# Design review: a nanobody against a DUF3037 domain-containing protein

Target sequence: MTAVTPRLSYQYVVLRCVPRVDREEFVNVGVVLYCEATGFLQGAWHVDRERLRAFAPGLDLDQVCDALEFVEGVCAGDERAGAVAGQPLGQRFGFLKAPRSTVLQPGPVHGGLTRDPARQLERLVEQLVS

Starting nanobody: QVQLQESGGGLVQPGSSLRLSCAASGFIFDVFAMHWVRQAPGKGPEWVSIINWRGSYTNYATSVKGRFSISRDNPSKTLYLQMNSLRPEDSAVYYCARGPGFTPNGGPGLLYLQYRGQGTQVTVSS

Folding the sequences together gives this model.
């Protein structure tokens, strides 16, 4: 008798580097995945400095990386996230998926089913960011 | 498939140093945070340290802060733990792990370590 790992509902957003909101141009720099059933809230990040410099020559890439470290702290619930760190996982994901006026913005929320949220996060970063 | 292989453990005296290594393969190493976790006999897993994807953020359990140092070499897909001033209470099997970016202050609930290796034994005794 073999137990089949159930398919679990998850949500994700892609994080976009948006140097100028008015131009509606962006480059994907990360993914955040939330799976309530497993208590999974994690992201994966990729900053291609050559691509971003070509895309937006005046962009402060350290600011982009610092913004991603803040998002990483929110996912983790650690001191990098300040007051947000104390919130439950779902509320922290809610914070991350909300629009903000910053260089780093979430894309639309997407959903799906997976047997392995960690593996799904890896697939998403390969497909959408790398 | 994700593979993590720890090495560098051994039997040492109190006050000694050891450097643990973790060779990673089967995933994109430099987009994820990495952790060290340890487990002593008869105890649950204890989180030791985190390093973020690019190595710019690290954090440590209070019990090891100031004595242990985590690092990574992304080109060689290798994670390290430098352990100085070892104590008998540091004796444990040490695992590297890919997991969420969490801290010891994230609560006792859902510490999710996605993948870990088979571990390397560290024994500190006189």
């Amino acid at each position: 008798m073999t137990a089949v790992t159930p398919r679990l509902s998850y949500q994700y957003v892609v994080l976009r580097c948006v140097p100028r909101v008015d131009r509606e141009e962006f480059v994907n720099v990360g993914v955040v995945l939330y799976c309530e059933a497993t208590g999974f809230l994690q992201g994966a990040w990729h900053v291609d400095r050559e691509r971003l410099r070509a895309f937006a020559p005046g962009l402060d890439l350290d600011q982009v990386c610092d913004a991603l470290e803040f998002v990483e702290g929110v996912c983790a619930g650690d001191e990098r996230a300040g007051a947000v760190a104390g919130q439950p996982l779902g509320q922290r994901f809610g914070f991350l998926k909300a629009p903000r006026s910053t260089v780093l913005q979430p894309g639309p929320v997407h959903g799906g089913l997976t047997r392995d949220p960690a593996r799904q996060l890896e697939r998403l970063v390969e497909q959408l960011v790398s | 498939q994700v593979q993590l292989q720890e090495s560098g453990g051994g039997l040492v005296q109190p006050g000694s140093s050891l450097r643990l290594s973790c060779a990673a393969s089967g995933f994109i190493f430099d987009v994820f945070a990495m952790h060290w976790v340890r487990q002593a006999p008869g105890k649950g897993p204890e989180w030791v340290s985190i390093i973020n994807w690019r190595g710019s953020y690290t954090n440590y359990a209070t019990s090891v802060k100031g004595r242990f140092s985590i690092s990574r070499d992304n080109p060689s897909k290798t994670l390290y733990l430098q352990m100085n001033s070892l104590r008998p209470e540091d004796s444990a099997v040490y695992y590297c792990a890919r997991g969420p970016g969490f801290t010891p202050n994230g609560g006792p609930g859902l510490l999710y370590l996605q993948y870990r290796g088979q571990g390397t034994q560290v024994t500190v005794s006189s």

Numbering runs sequentially along each chain, not by an antibody scheme, and residues belong to the nanobody unless marked as the target's.

The site on this DUF3037 domain-containing protein centres on target strand G39 to W45, with nearby helices carrying the acidic target residues D66, E69, E72, E79, E122 and E126. Initially, CDR1 meets the strand and the C-terminal helix, CDR2 covers the acidic patch around target E69, and CDR3 reaches target F40, Q42 and E122. All structures and binding outcomes here are computed predictions, not measurements.

## The acidic helices and central strand

Trial 1, D30G+R98E+T103R, is predicted to impair binding severely. In the starting design, R98 forms a salt bridge with target E122 and a hydrogen bond to the backbone of target A118, while D30 and T103 only graze the surface. The variant cannot be placed reliably. Repulsion between glutamates is a plausible cause, though R98E is not tested alone.

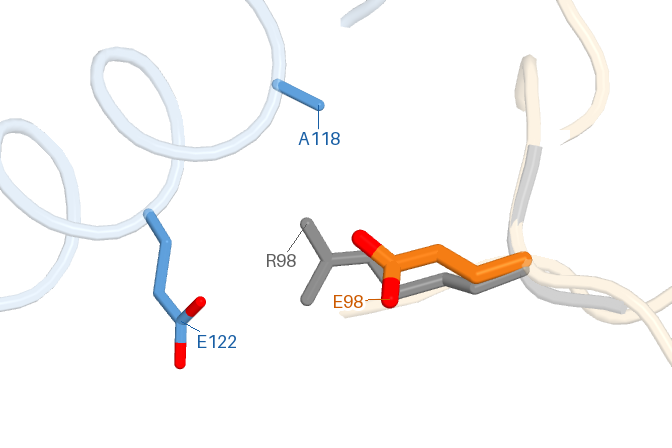
R98E overlaid on the earlier pose, with the old side chain gray, the new one orange, and target A118 and E122 blue. Throughout, dashed lines are the polar contacts of just the one model drawn; a bond that most other predictions lack is treated as absent in the text.

Trial 2, F27R+V31I+P100Q, is less likely to bind, by the model. The nanobody adopts a different pose, with R27 pairing with target D48 and E50. V31 had a backbone hydrogen bond with target W45; I31 instead lies against target V47 and C65, and position 100 moves from target Q42 to A44 and W45. The new salt bridges apparently do not make up for the original fit.

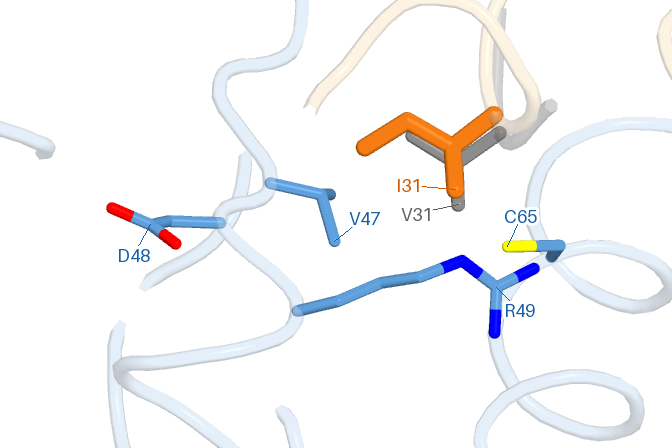
V31I in the new pose, with target V47, D48, R49 and C65.

Trial 3, A33T+R54K+F102L, is far inferior by the score. T33 gains a hydrogen bond to target E72, but K54 loses arginine's salt bridges to target D66 and E69, and the pose shifts. Position 102 still just brushes target A76. Lysine may be unable to span the carboxylates as arginine's broad tip does. The starting design remains the running best.

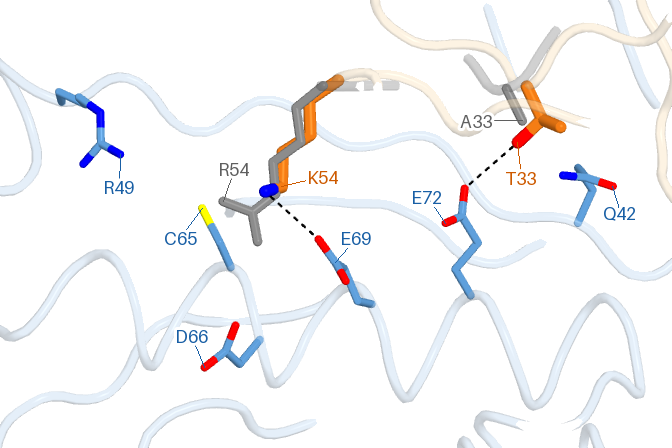
R54K and A33T, with target C65, D66, E69 and E72.

## CDR3 along the strand edge

Trial 4, G99L+T103P, is predicted to improve binding and becomes the running best. L99 keeps the backbone hydrogen bond to target Q42, while position 103 trades faint contact with target A76 and G77 for equally faint contact with target L89 and R92. P100 moves from target Q42 to F40, G101 gains a backbone pairing with target L41, and Y115 bonds to target E122. Both replacements restrict the backbone, which may hold the loop against the strand.

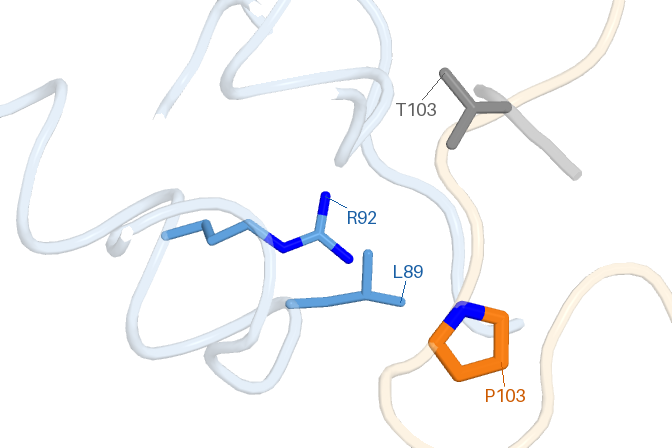
T103P in the new pose, with target L89 and R92.

Trial 5, P104A, is superior by the score and is carried forward. Proline rested against target Q87 and P88, whereas alanine keeps close contact only with Q87. The contacts do not explain the gain; removing the ring may relax the loop.

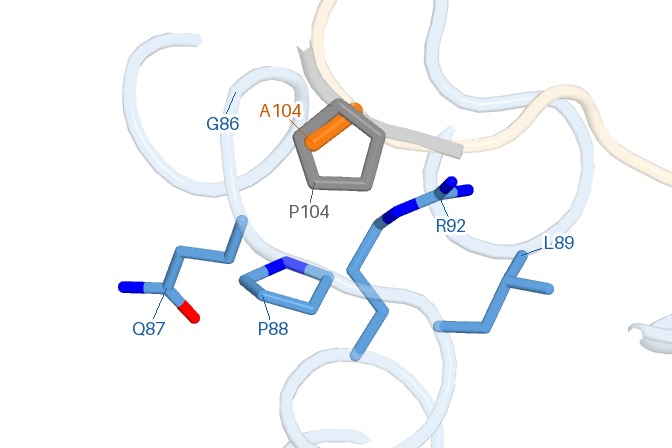
P104A, with target Q87, P88 and their neighbours.

## CDR1 and CDR2 around target W45

Trial 6, I28S+F32S+A104N, is predicted to diminish binding. F32 had nestled against target A44, L121 and E122, and serine holds none of them. In a different pose, position 28 leaves target E126 to bond with the backbone of target R49, and position 104 leaves target Q87 for the backbone of target L41. Losing hydrophobic bulk may unseat CDR1.

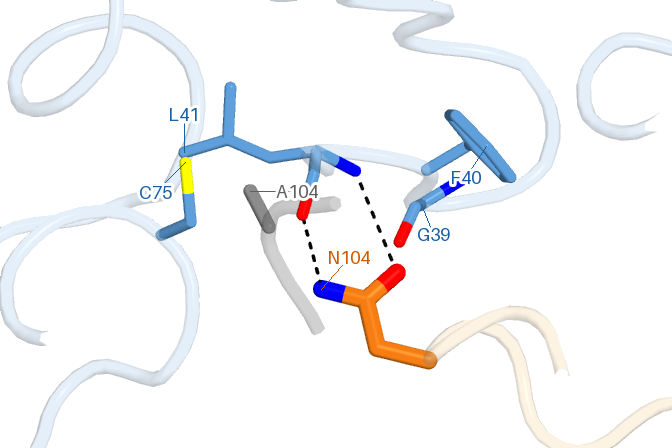
A104N in the new pose, with target G39, F40, L41 and C75.

Trial 7, F27N+W53I, is much less likely to bind, by the model. Position 27 is marginal before and after. W53 spans target W45, L68, E69 and E72, but isoleucine reaches only the first and last. F102 also loses a backbone hydrogen bond to target R92. The missing indole surface is the likelier cause.

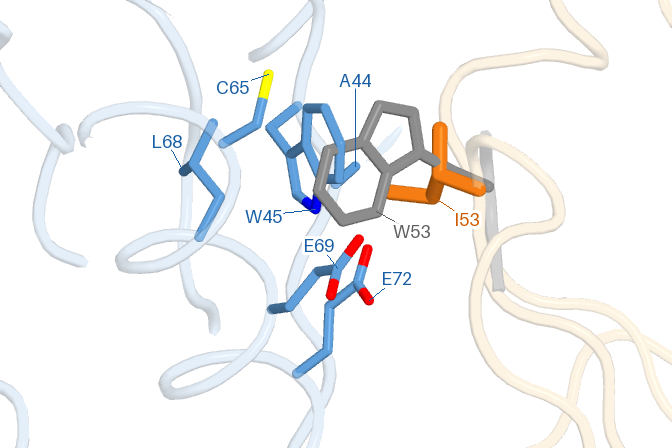
W53I, with target W45, L68, E69 and E72.

Trial 8, V31S+G109Q+L111Q, is predicted to boost binding, and all three replacements enter the running best. S31 gives up valine's packing against target A44, W45 and V125, but keeps the backbone pairing with target W45 and adds a hydrogen bond to that backbone. Q109 bonds to the backbone of target G39, where glycine made no lasting contact, and position 111 stays free. Although R98 loses its bond to target A118, the new bonds at opposite ends of the strand may compensate.

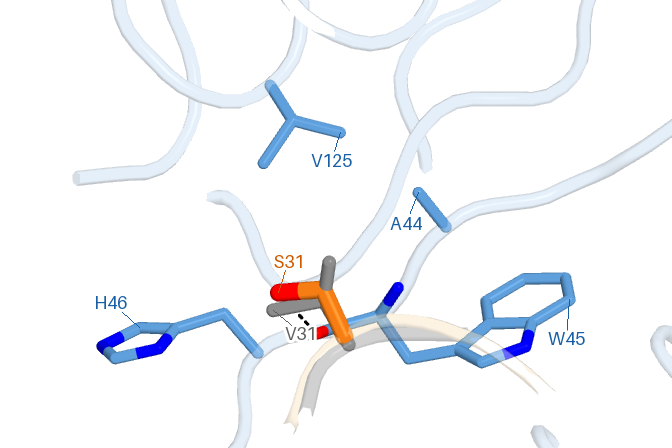
V31S, with target A44, W45, H46 and V125.

## The outer edges of CDR3 and CDR1

Trial 9, G106P+G107E, is inferior by the score. Neither position holds the target before or after, yet Q109 loses its bond to target G39. The glycines may permit a turn that positions Q109.

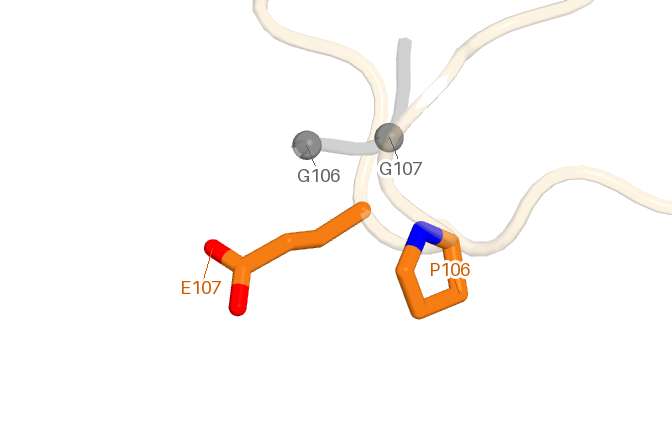
G106P and G107E, with no target residue near enough to draw.

Trial 10, P108E, is predicted to impair binding greatly. Neither side chain engages the target steadily, but the pose shifts. S31 loses its backbone pairing with target W45, F32 leaves target L121, and I28 moves from target E126 to H46. New contacts between N52 and target E69 do not offset this. Proline may brace the loop, and extra negative charge may suit this acidic site poorly.

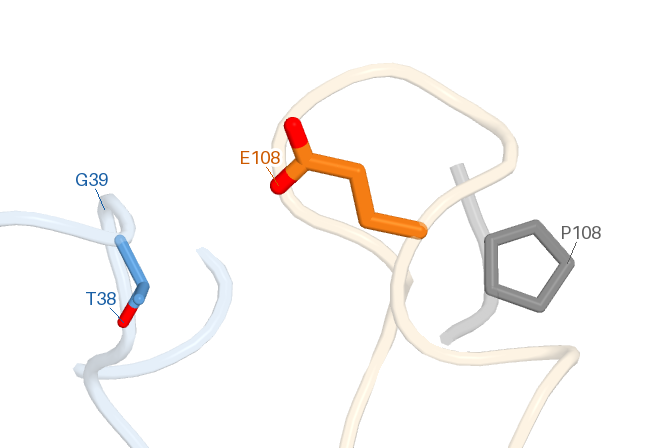
P108E in the new pose, with target T38 and G39.

Trial 11, I28F+A33P+P108E, is far less likely to bind, by the model. F28 extends isoleucine's contact with target E126 to V125 and S130, and position 33 remains peripheral. However, N59, G101 and F102 lose their hydrogen bonds to target E79, L41 and R92, respectively. P108E, damaging by itself, could account for the decline.

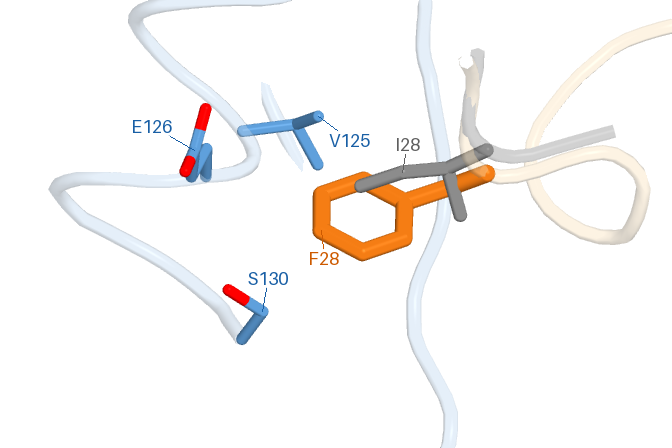
I28F, with target V125, E126 and S130.

Trial 12, I28F alone, leaves predicted binding about the same and is not kept. The ring again covers target V125, E126 and S130, while F32 loses contact with target E122. Extra bulk here brings no net benefit, which points to the other replacements as the problem in trial 11.

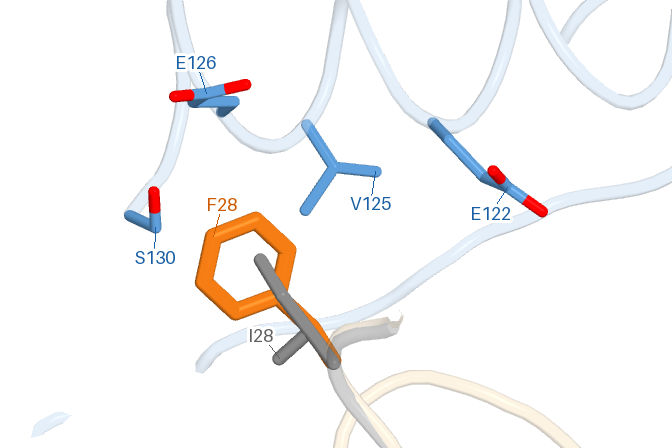
I28F, with target E122, V125, E126 and S130.

Trial 13, G107E alone, is predicted to diminish binding. As in trial 9, position 107 finds no partner and the bond from Q109 to target G39 disappears. G106P is therefore unnecessary for that loss, which may reflect altered loop shape or added charge.

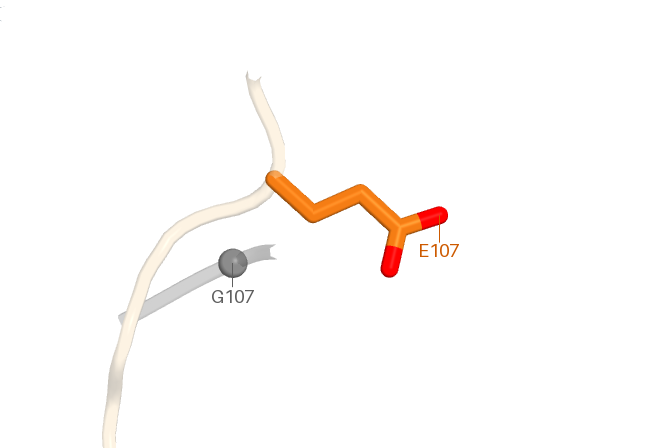
G107E, with no target residue near enough to draw.

## The aromatic contacts and their neighbours

Trial 14, F32M+N59S+Y112D, is greatly inferior by the score. M32 loses the ring's contacts with target A44, L121 and E122, the shorter S59 no longer bonds to target E79, and D112 loses tyrosine's light touch on target T38. The pose shifts and N52 releases target E72. With all three loops altered, no single cause can be assigned.

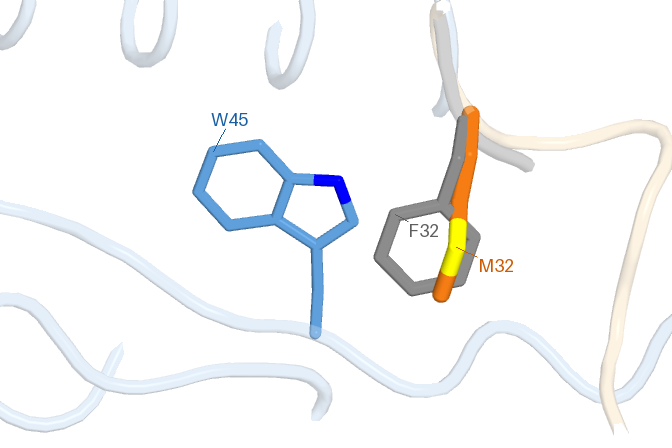
F32M in the new pose, with target W45.

Trial 15, the reversal S31V, is about as likely to bind as the running best, by the model, so serine stays. Valine recovers its packing against target A44, W45 and V125 in place of serine's extra hydrogen bond, and the backbone pairing persists. This suggests that the gain in trial 8 comes from CDR3, plausibly Q109, though it is never separated from Q111.

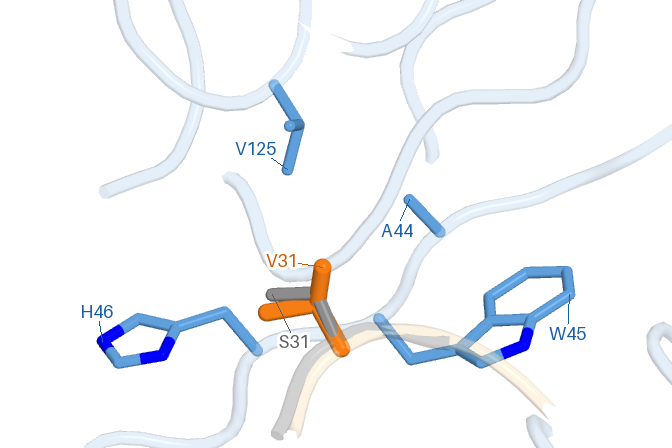
S31V, with target A44, W45, H46 and V125.

Trial 16, W53N+G101F+P103M, is predicted to impair binding. Of tryptophan's partners, N53 retains only target W45. Neither F101 nor M103 settles on the target, and the backbone bonds from positions 101 and 99 to target L41 and Q42 vanish. R54 gains a salt bridge with target E72, which may cushion these losses.

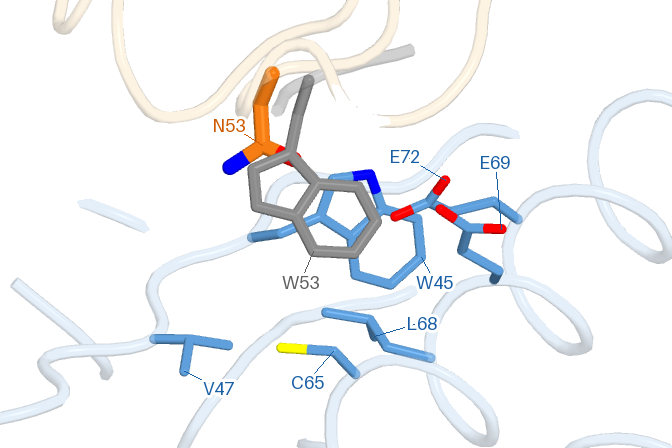
W53N, with target W45, L68, E69 and E72.

Trial 17, Y57Q+A104M+Y112E, is much inferior by the score. Y57 lay along target D78, E79 and R80 and bonded to E79; glutamine keeps only R80. Positions 104 and 112 lose their glancing contacts. As the pose shifts, W53 leaves target E69 and E72, and N59 releases target E79. The tyrosine may help seat CDR2, though the added acid could also matter.

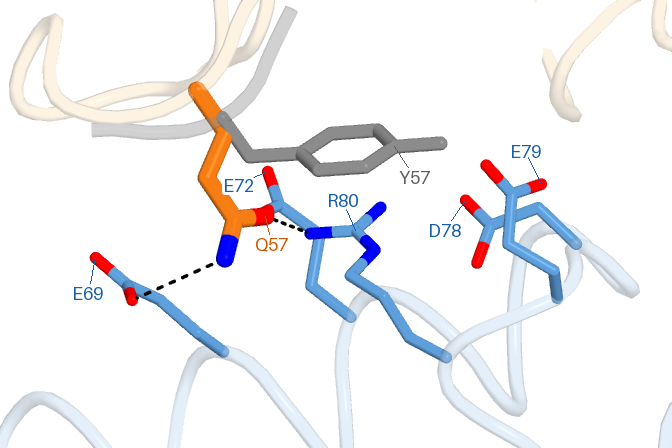
Y57Q, with target D78, E79 and R80.

Trial 18, F32E+W53Q+F102L, is predicted to diminish binding sharply, and no reliable pose emerges. It removes the rings that lay against target L121 and W45 and puts an acid where F32 met target E122. F102 bonded to target A76 and R92 through its backbone, so leucine's part is less clear.

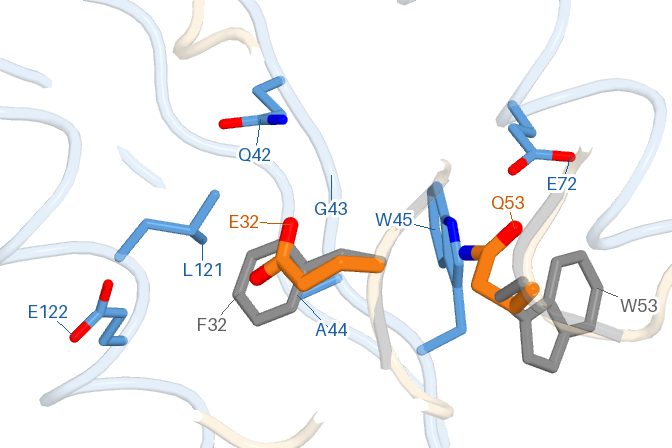
W53Q and F32E overlaid on the earlier pose, with target A44, W45, E72, L121 and E122.

## The whole interface

The overall best is the design from trial 8, carrying V31S+G99L+T103P+P104A+G109Q+L111Q. By the model, it is far more likely to bind than the start, and its interface is predicted with confidence.

Final nanobody: QVQLQESGGGLVQPGSSLRLSCAASGFIFDSFAMHWVRQAPGKGPEWVSIINWRGSYTNYATSVKGRFSISRDNPSKTLYLQMNSLRPEDSAVYYCARLPGFPANGGPQLQYLQYRGQGTQVTVSS

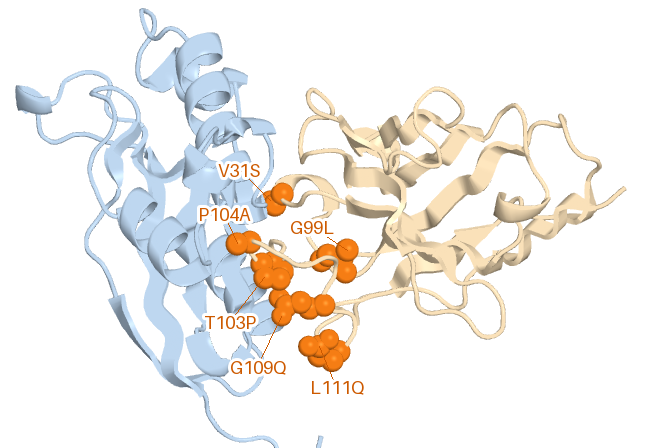
The final complex, with the target pale blue, the nanobody pale orange and the replaced side chains as orange spheres.

The predictions favor a binder that hydrogen-bonds along the target strand, with positions 31, 99, 101 and 109 meeting target W45, Q42, L41 and G39. Serine or valine serves at 31, and isoleucine or phenylalanine at 28. In CDR3 they favor L99 with P103, alanine at 104 and Q109 with Q111, while retaining G101, G107 and P108.

On the helices, they favor aromatic side chains at 32, 53 and 57, arginines at 54 and 98 facing target E69 and E122, and neutral hydrogen-bond donors at 52, 56 and 59. These preferences rest on modelled contacts and, where tested, combined replacements. The changes to avoid are stripping those rings and adding acids to CDR3, where glutamate at 107 or 108 impairs predicted binding even without steady contact with the target.